User: The target is a DUF2116 family Zn-ribbon domain-containing protein from Bacteroidota, or possibly one domain of it.

Target sequence: METKLCLKCKKPLKGRSDKKFCDDLCRNSFNNQAKASSNNYVRNISNALRKNRSILEGFLHDQKTLKVTRENMIDKGFQFKYHTDIFINKNRTSYYFCFEYGYLELDNDMYLIVRRND

Starting binder: SEIIQDLLVAGAQLVLDAPDDTTAEEVKEQFEEMLETMVENGEITEEEKDEAFDKGSDIIEDIMALKR

The two are predicted to dock like this:
């Protein structure tokens, strides 16, 4: 029979084979930590999306559209992994959006920056 | 290629500056007229006009749909 460890404190457990924690303190601490870790994951993605939105807004400022280089987007900290949705036209061209601000890839690592209606 | 990209930005700008009741076809006509004038002025070639109109028409349609 394998020796089971408390999921929180890692000390050997005694008793039933389905026991996971030494006591209520360890169980409560573990569950609170798991909940906090899940909240941090969501917060980190939310922050990345908000940052991406702010970067795209910053490029536009008061203009309605312009082109920017991929290098300029990366230099500002833009994370292409994170977007809220994608508009795909009939020709399978993709516009990626971080909320109301989006971009379309052009040739030569250039991007057209756009804003849509809310 | 860089001139083509600048023309695509100009096409997008035409949609975004157009009155709300303007159709995509009306914007494409305005875009085509702009390109034809640039060819007449020697600013772009006929081939560059054809490529810009083809790609720009798609962008005009896309941005029109996104405005809604």
């Amino acid at each position: 029979m394998e020796t089971k460890l408390c999921l929180k404190c890692k000390k050997p457990l005694k008793g039933r084979s389905d026991k996971k924690f030494c006591d209520d303190l360890c169980r409560n601490s573990f569950n609170n930590q798991a909940k906090a870790s899940s909240n941090n994951y969501v917060r980190n993605i939310s922050n990345a999306l908000r940052k991406n939105r702010s970067i795209l807004e910053g490029f536009l400022h008061d203009q309605k559209t312009l082109k920017v280089t991929r290098e300029n987007m990366i230099d500002k900290g833009f994370q292409f992994k994170y977007h809220t949705d994608i508009f795909i036209n009939k020709n399978r061209t993709s516009y990626y959006f971080c909320f109301e601000y989006g971009y379309l890839e052009l040739d030569n690592d250039m991007y057209l920056i756009v804003r849509r209606n809310d | 290629s860089e001139i083509i990209q600048d023309l695509l930005v100009a096409g997008a700008q035409l949609v975004l500056d157009a009155p709300d009741d303007t159709t995509a076809e009306e914007v494409k006509e305005q875009f085509e007229e702009m390109l034809e004038t640039m060819v007449e002025n020697g600013e772009i070639t006929e081939e560059e006009k054809d490529e810009a109109f083809d790609k720009g028409s798609d962008i005009i349609e896309d941005i029109m749909a996104l405005k809604r």

Where do they meet?

Advisor: On target strands and adjoining loops. Binder helix 1 lies along the target's Lys64, Thr65, Lys67, Leu106, Met110 and Leu112, while helix 3 reaches its Phe87, Asn89, Tyr95, Phe97 and Leu104. All structures and binding effects here are computed predictions, not measurements.

User: Compare each step with the best design so far. What do the binder substitutions D58R and D62T do?

Advisor: Computed binding goes down sharply, and no reliable pose emerges. Binder Asp58 originally hydrogen-bonds to target Asn91, while Asp62 touches Phe87 and hydrogen-bonds to Asn89 and Tyr95. Disturbing this network may be the cause, but the two substitutions cannot be separated.

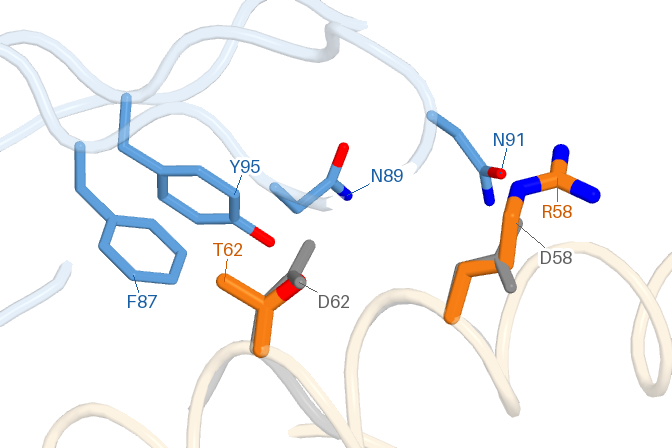
D58R and D62T overlaid on the earlier pose near target Phe87, Asn89, Asn91 and Tyr95, with old side chains gray, new ones orange and target residues blue. The close-ups each come from a single predicted structure, whose polar contacts are dashed; a bond that most other predictions lack is treated as absent in the text.

User: What about A12L, in helix 1?

Advisor: The modelled interface deteriorates. Alanine only grazes target Thr65 and Leu112. Leucine rests against Leu112, but binder Val9 loses that contact, and two polar links to target Lys64 disappear. The extra bulk may displace its neighbours.

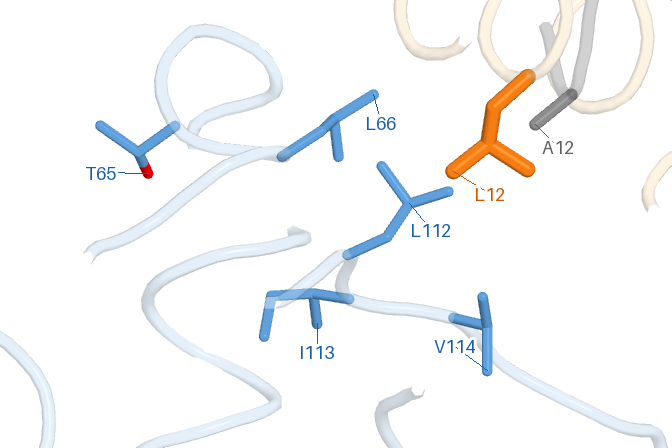
A12L beside target Thr65 and Leu112.

User: And L66D, in helix 3?

Advisor: It is predicted to impair binding severely, leaving no dependable pose. Binder Leu66 nestles among target Phe87, Tyr95, Phe97 and Arg116, a largely aromatic patch where burying a carboxylate is probably costly.

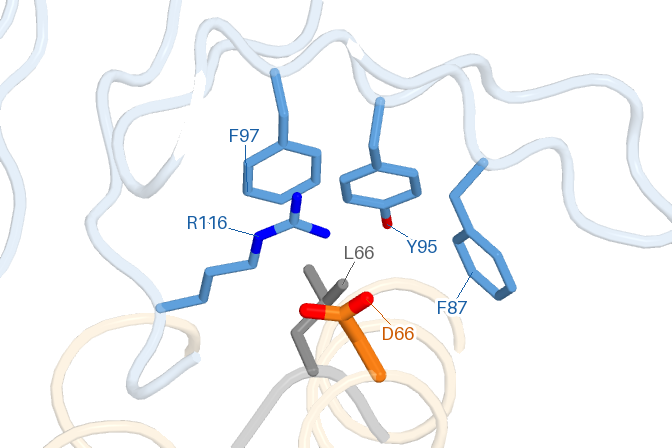
L66D with target Phe87, Tyr95, Phe97 and Arg116.

User: How does L16I fare, in helix 1?

Advisor: Computed binding holds about level. Leucine touches target Lys64 and Thr65, whereas isoleucine meets target Leu66. Hydrophobic contacts gained nearby may offset two lost salt bridges. The starting design stays.

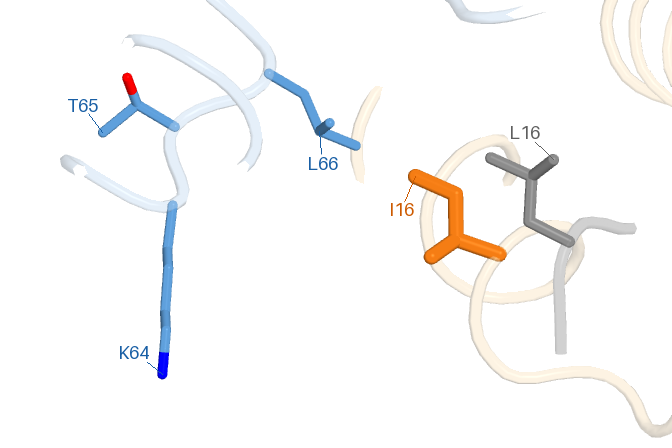
L16I near target Lys64, Thr65 and Leu66.

User: What happens with L66R?

Advisor: This is expected to be a far weaker binder, with no trustworthy pose. Both charges now fare badly in place of leucine, suggesting that the target's aromatic patch needs a nonpolar partner.

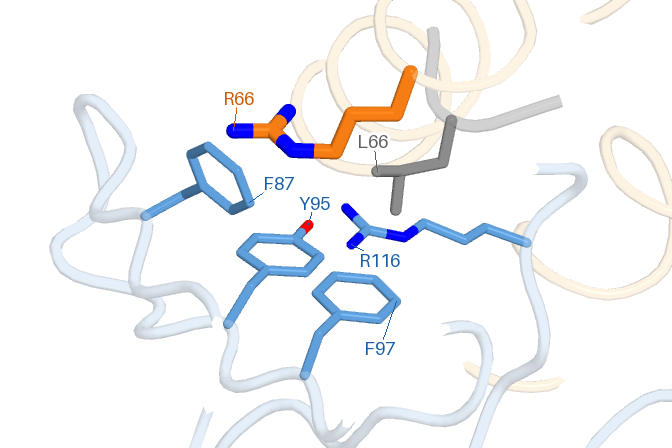
L66R with target Phe87, Tyr95, Phe97 and Arg116.

User: And Q13G together with L66F?

Advisor: The modelled interface improves, making this the best design so far. Binder Phe66 keeps leucine's partners, adds target Val114 and forms a backbone hydrogen bond with Asn117. Position 13 in helix 1 makes only glancing contact as either residue. A ring plausibly fills the aromatic patch better, though neither substitution is tested alone.

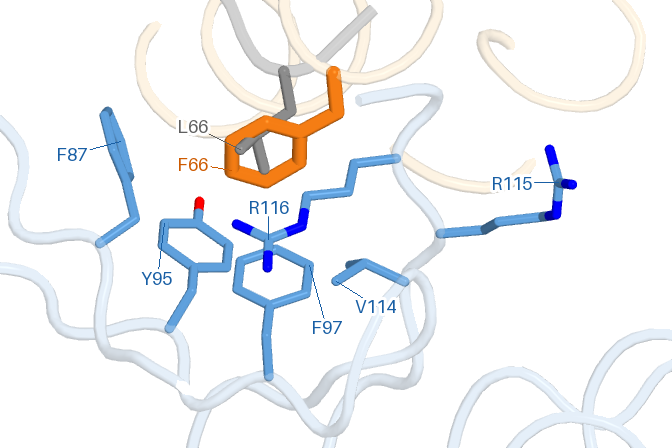
L66F among target Phe87, Tyr95, Phe97, Val114 and Arg116.

User: What does D58T do on that background?

Advisor: Computed binding goes up, and Thr58 is carried forward. Aspartate's hydrogen bonds to target Asn89 and Asn91 give way to faint contact. Meanwhile binder Val9, Leu16 and Asp62 gain contacts with target Leu112, Val114 and Phe87, respectively. The binder may settle differently, but the local contacts don't explain the gain.

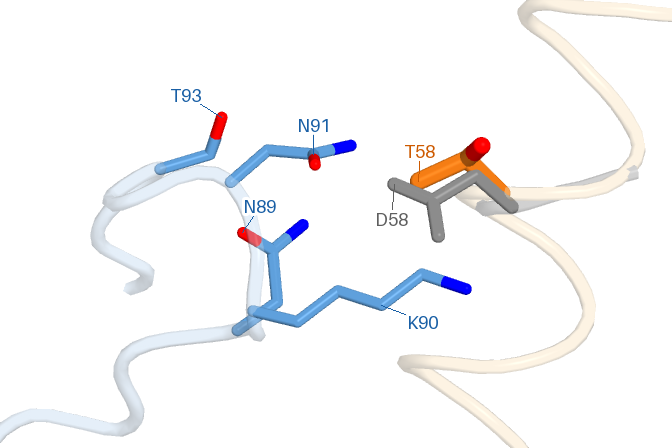
D58T beside target Asn89 and Asn91.

User: What about L16D?

Advisor: It is predicted to impair binding, so leucine stays. Binder Leu16 by now lies against target Leu66, Val114 and Arg115, whereas aspartate finds no lasting partner. A short, charged side chain seems unable to cover that surface.

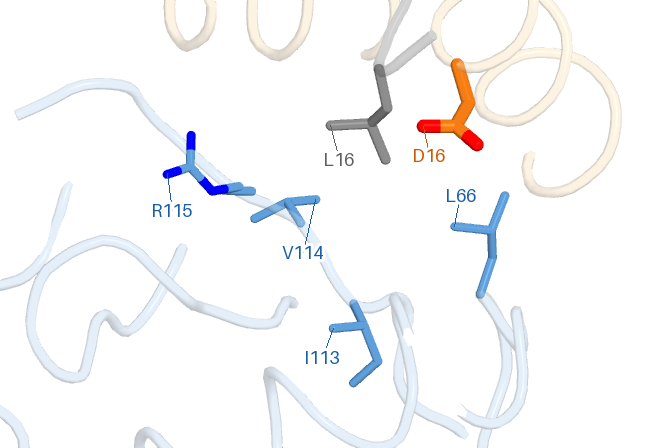
L16D near target Leu66, Val114 and Arg115.

User: And L16Y?

Advisor: This is expected to be a stronger binder and becomes the best design so far. Tyrosine trades leucine's contacts with target Leu66 and Val114 for Lys64 and Thr65, stays against Arg115 and hydrogen-bonds to its backbone. The ring probably suits the long hydrocarbon portions of lysine and arginine. Binder Ile59 also gains target Leu112.

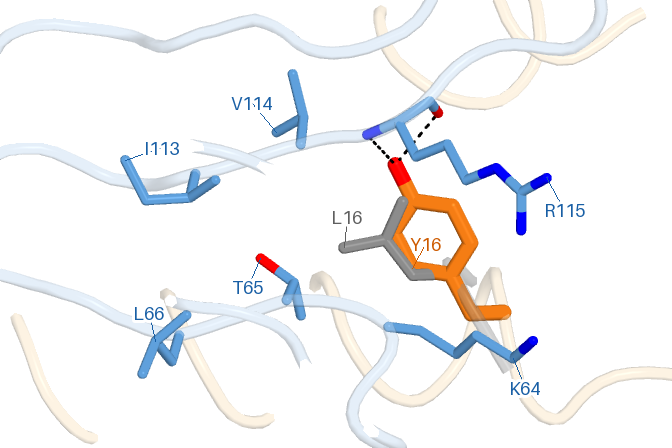
L16Y with target Lys64, Thr65, Leu66, Val114 and Arg115.

User: How does V9Q do, in helix 1?

Advisor: Computed binding is essentially unchanged, so valine stays. It touches target Leu66 and Lys67, while glutamine touches Leu66 and Leu112 and hydrogen-bonds to the Lys67 backbone. That bond may only repay the cost of shedding water.

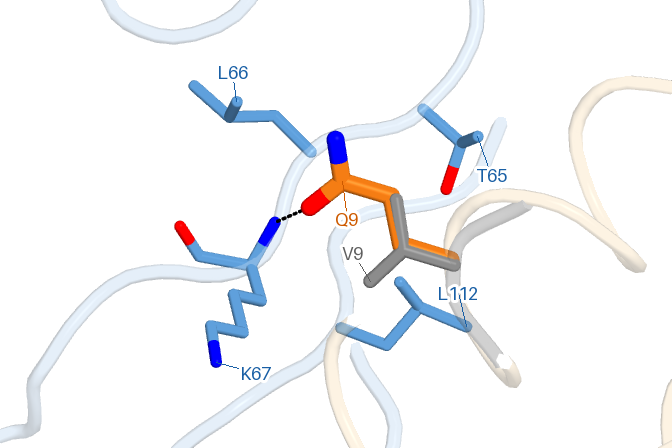
V9Q near target Leu66, Lys67 and Leu112.

User: What about T58D with R68Q?

Advisor: The modelled interface is about as good, and neither is kept. Binder Asp58 regains its hydrogen bond to target Asn91, while position 68, at the binder's tail, just brushes Asn117 either way. Threonine's earlier advantage may therefore depend on its surroundings.

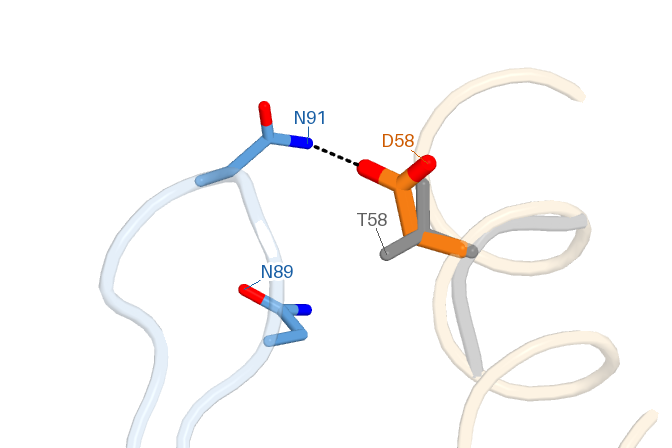
T58D beside target Asn89 and Asn91.

User: And Y16Q?

Advisor: Computed binding goes down. Glutamine preserves the hydrogen bond to the target's Arg115 backbone and reaches Val114, but loses tyrosine's packing against Lys64, Thr65 and Arg115. The bond alone apparently cannot replace the ring.

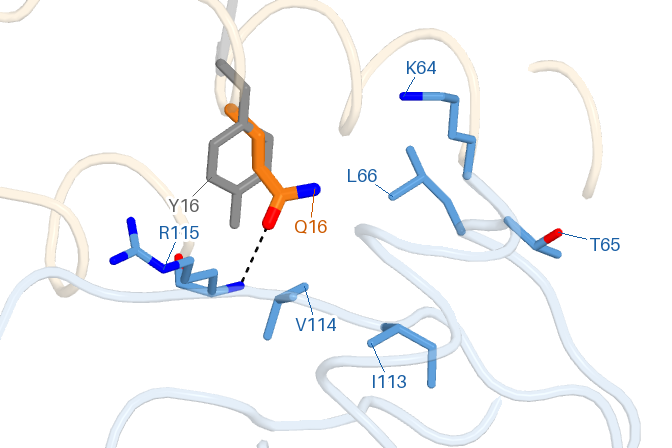
Y16Q with target Lys64, Thr65, Val114 and Arg115.

User: What does R68M do?

Advisor: It is predicted to leave binding much the same, so arginine stays. Arginine only skims target Asn117 and methionine makes no stable contact, suggesting that this tail position contributes little.

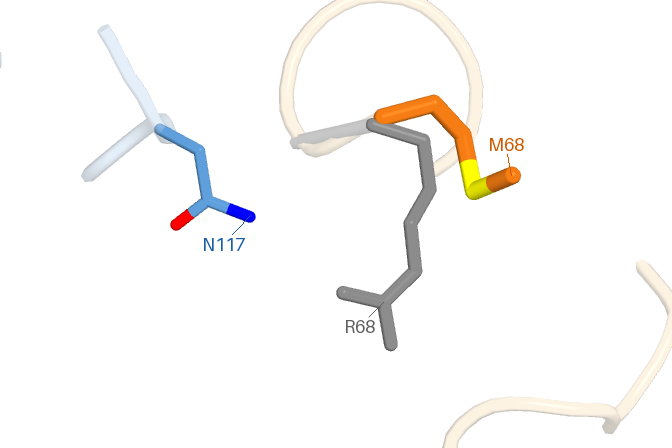
R68M near target Asn117.

User: And G13Q with L14M?

Advisor: Computed binding hardly moves, and neither is adopted. Binder Gln13 leans on target Thr65, which glycine scarcely reaches, and position 14 has no persistent target contact as either residue. This hints that Phe66 mattered more than Gly13 in their shared step.

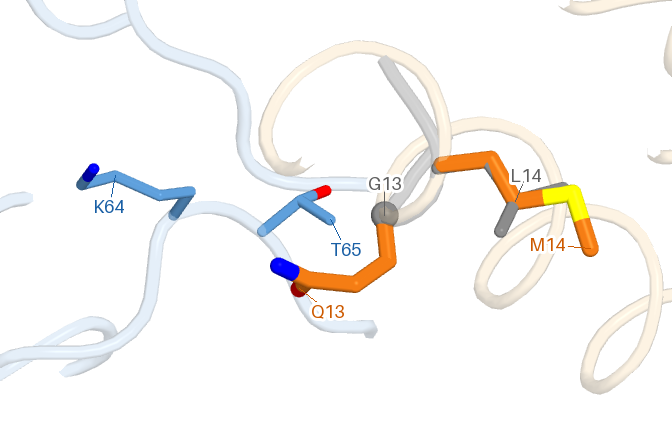
G13Q and L14M, with target Lys64 and Thr65.

User: What about K55R with R68Q?

Advisor: The modelled interface holds steady, so both are set aside. In helix 3, binder Arg55 forms a salt bridge with target Asp107, which lysine now hardly reaches, while Gln68 stays marginal. Water may compete for that bridge, limiting its worth.

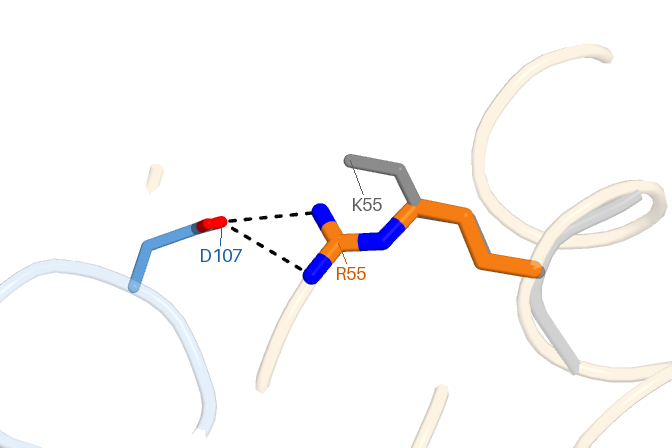
K55R beside target Asp107.

User: And Y16R?

Advisor: It is predicted to impair binding greatly. Arginine abandons tyrosine's partners, touching target Leu66 and hydrogen-bonding to the Leu60 backbone instead. Binder Ile59 and Asp62 also lose packing contacts. Repulsion from target Lys64 and Arg115 may contribute.

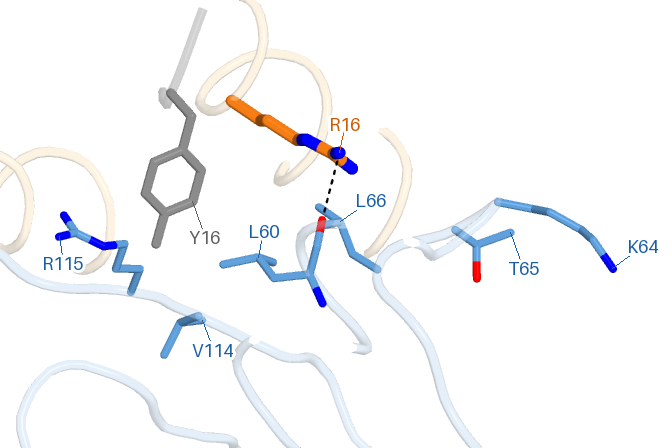
Y16R with target Leu60, Lys64, Leu66 and Arg115.

User: Which design comes out best overall?

Advisor: The one carrying Q13G, L16Y, D58T and L66F. It is expected to be a far stronger binder than the start, and its interface is modelled with confidence.

Final binder: SEIIQDLLVAGAGLVYDAPDDTTAEEVKEQFEEMLETMVENGEITEEEKDEAFDKGSTIIEDIMAFKR

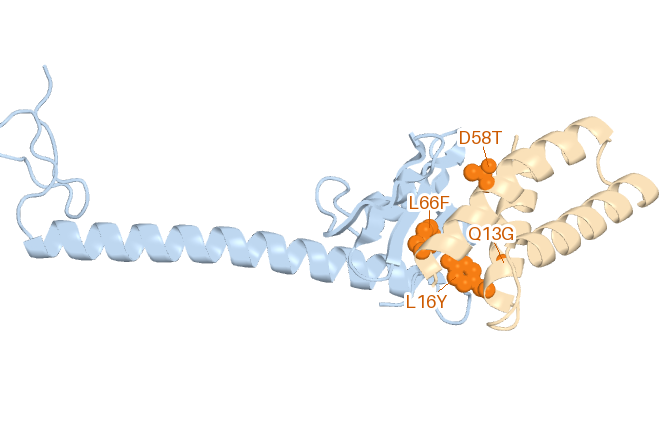
The final complex, with the target pale blue, the binder pale orange and the substituted side chains as orange spheres.

User: What does this target want from a binder?

Advisor: The predictions favor two aromatic anchors: phenylalanine at binder position 66, among target Phe87, Tyr95, Phe97 and Val114, and tyrosine at 16, against target Lys64, Thr65 and Arg115. They disfavor aspartate or arginine at either position, glutamine at 16 and leucine's bulk at 12.

Supporting contacts come from the binder's nonpolar Val9, Ile59 and Ile63, from Gln5 against target Leu106 and Met110, and from Asp6 paired with target Lys67. Binder Asp62, hydrogen-bonded to target Asn89 and Tyr95, looks worth keeping, although it is never changed alone. Threonine is modelled as suitable at 58, while positions 13, 14, 55 and 68 appear tolerant of the substitutions tried. Overall, the predictions favor covering the two anchor sites over adding peripheral hydrogen bonds or salt bridges.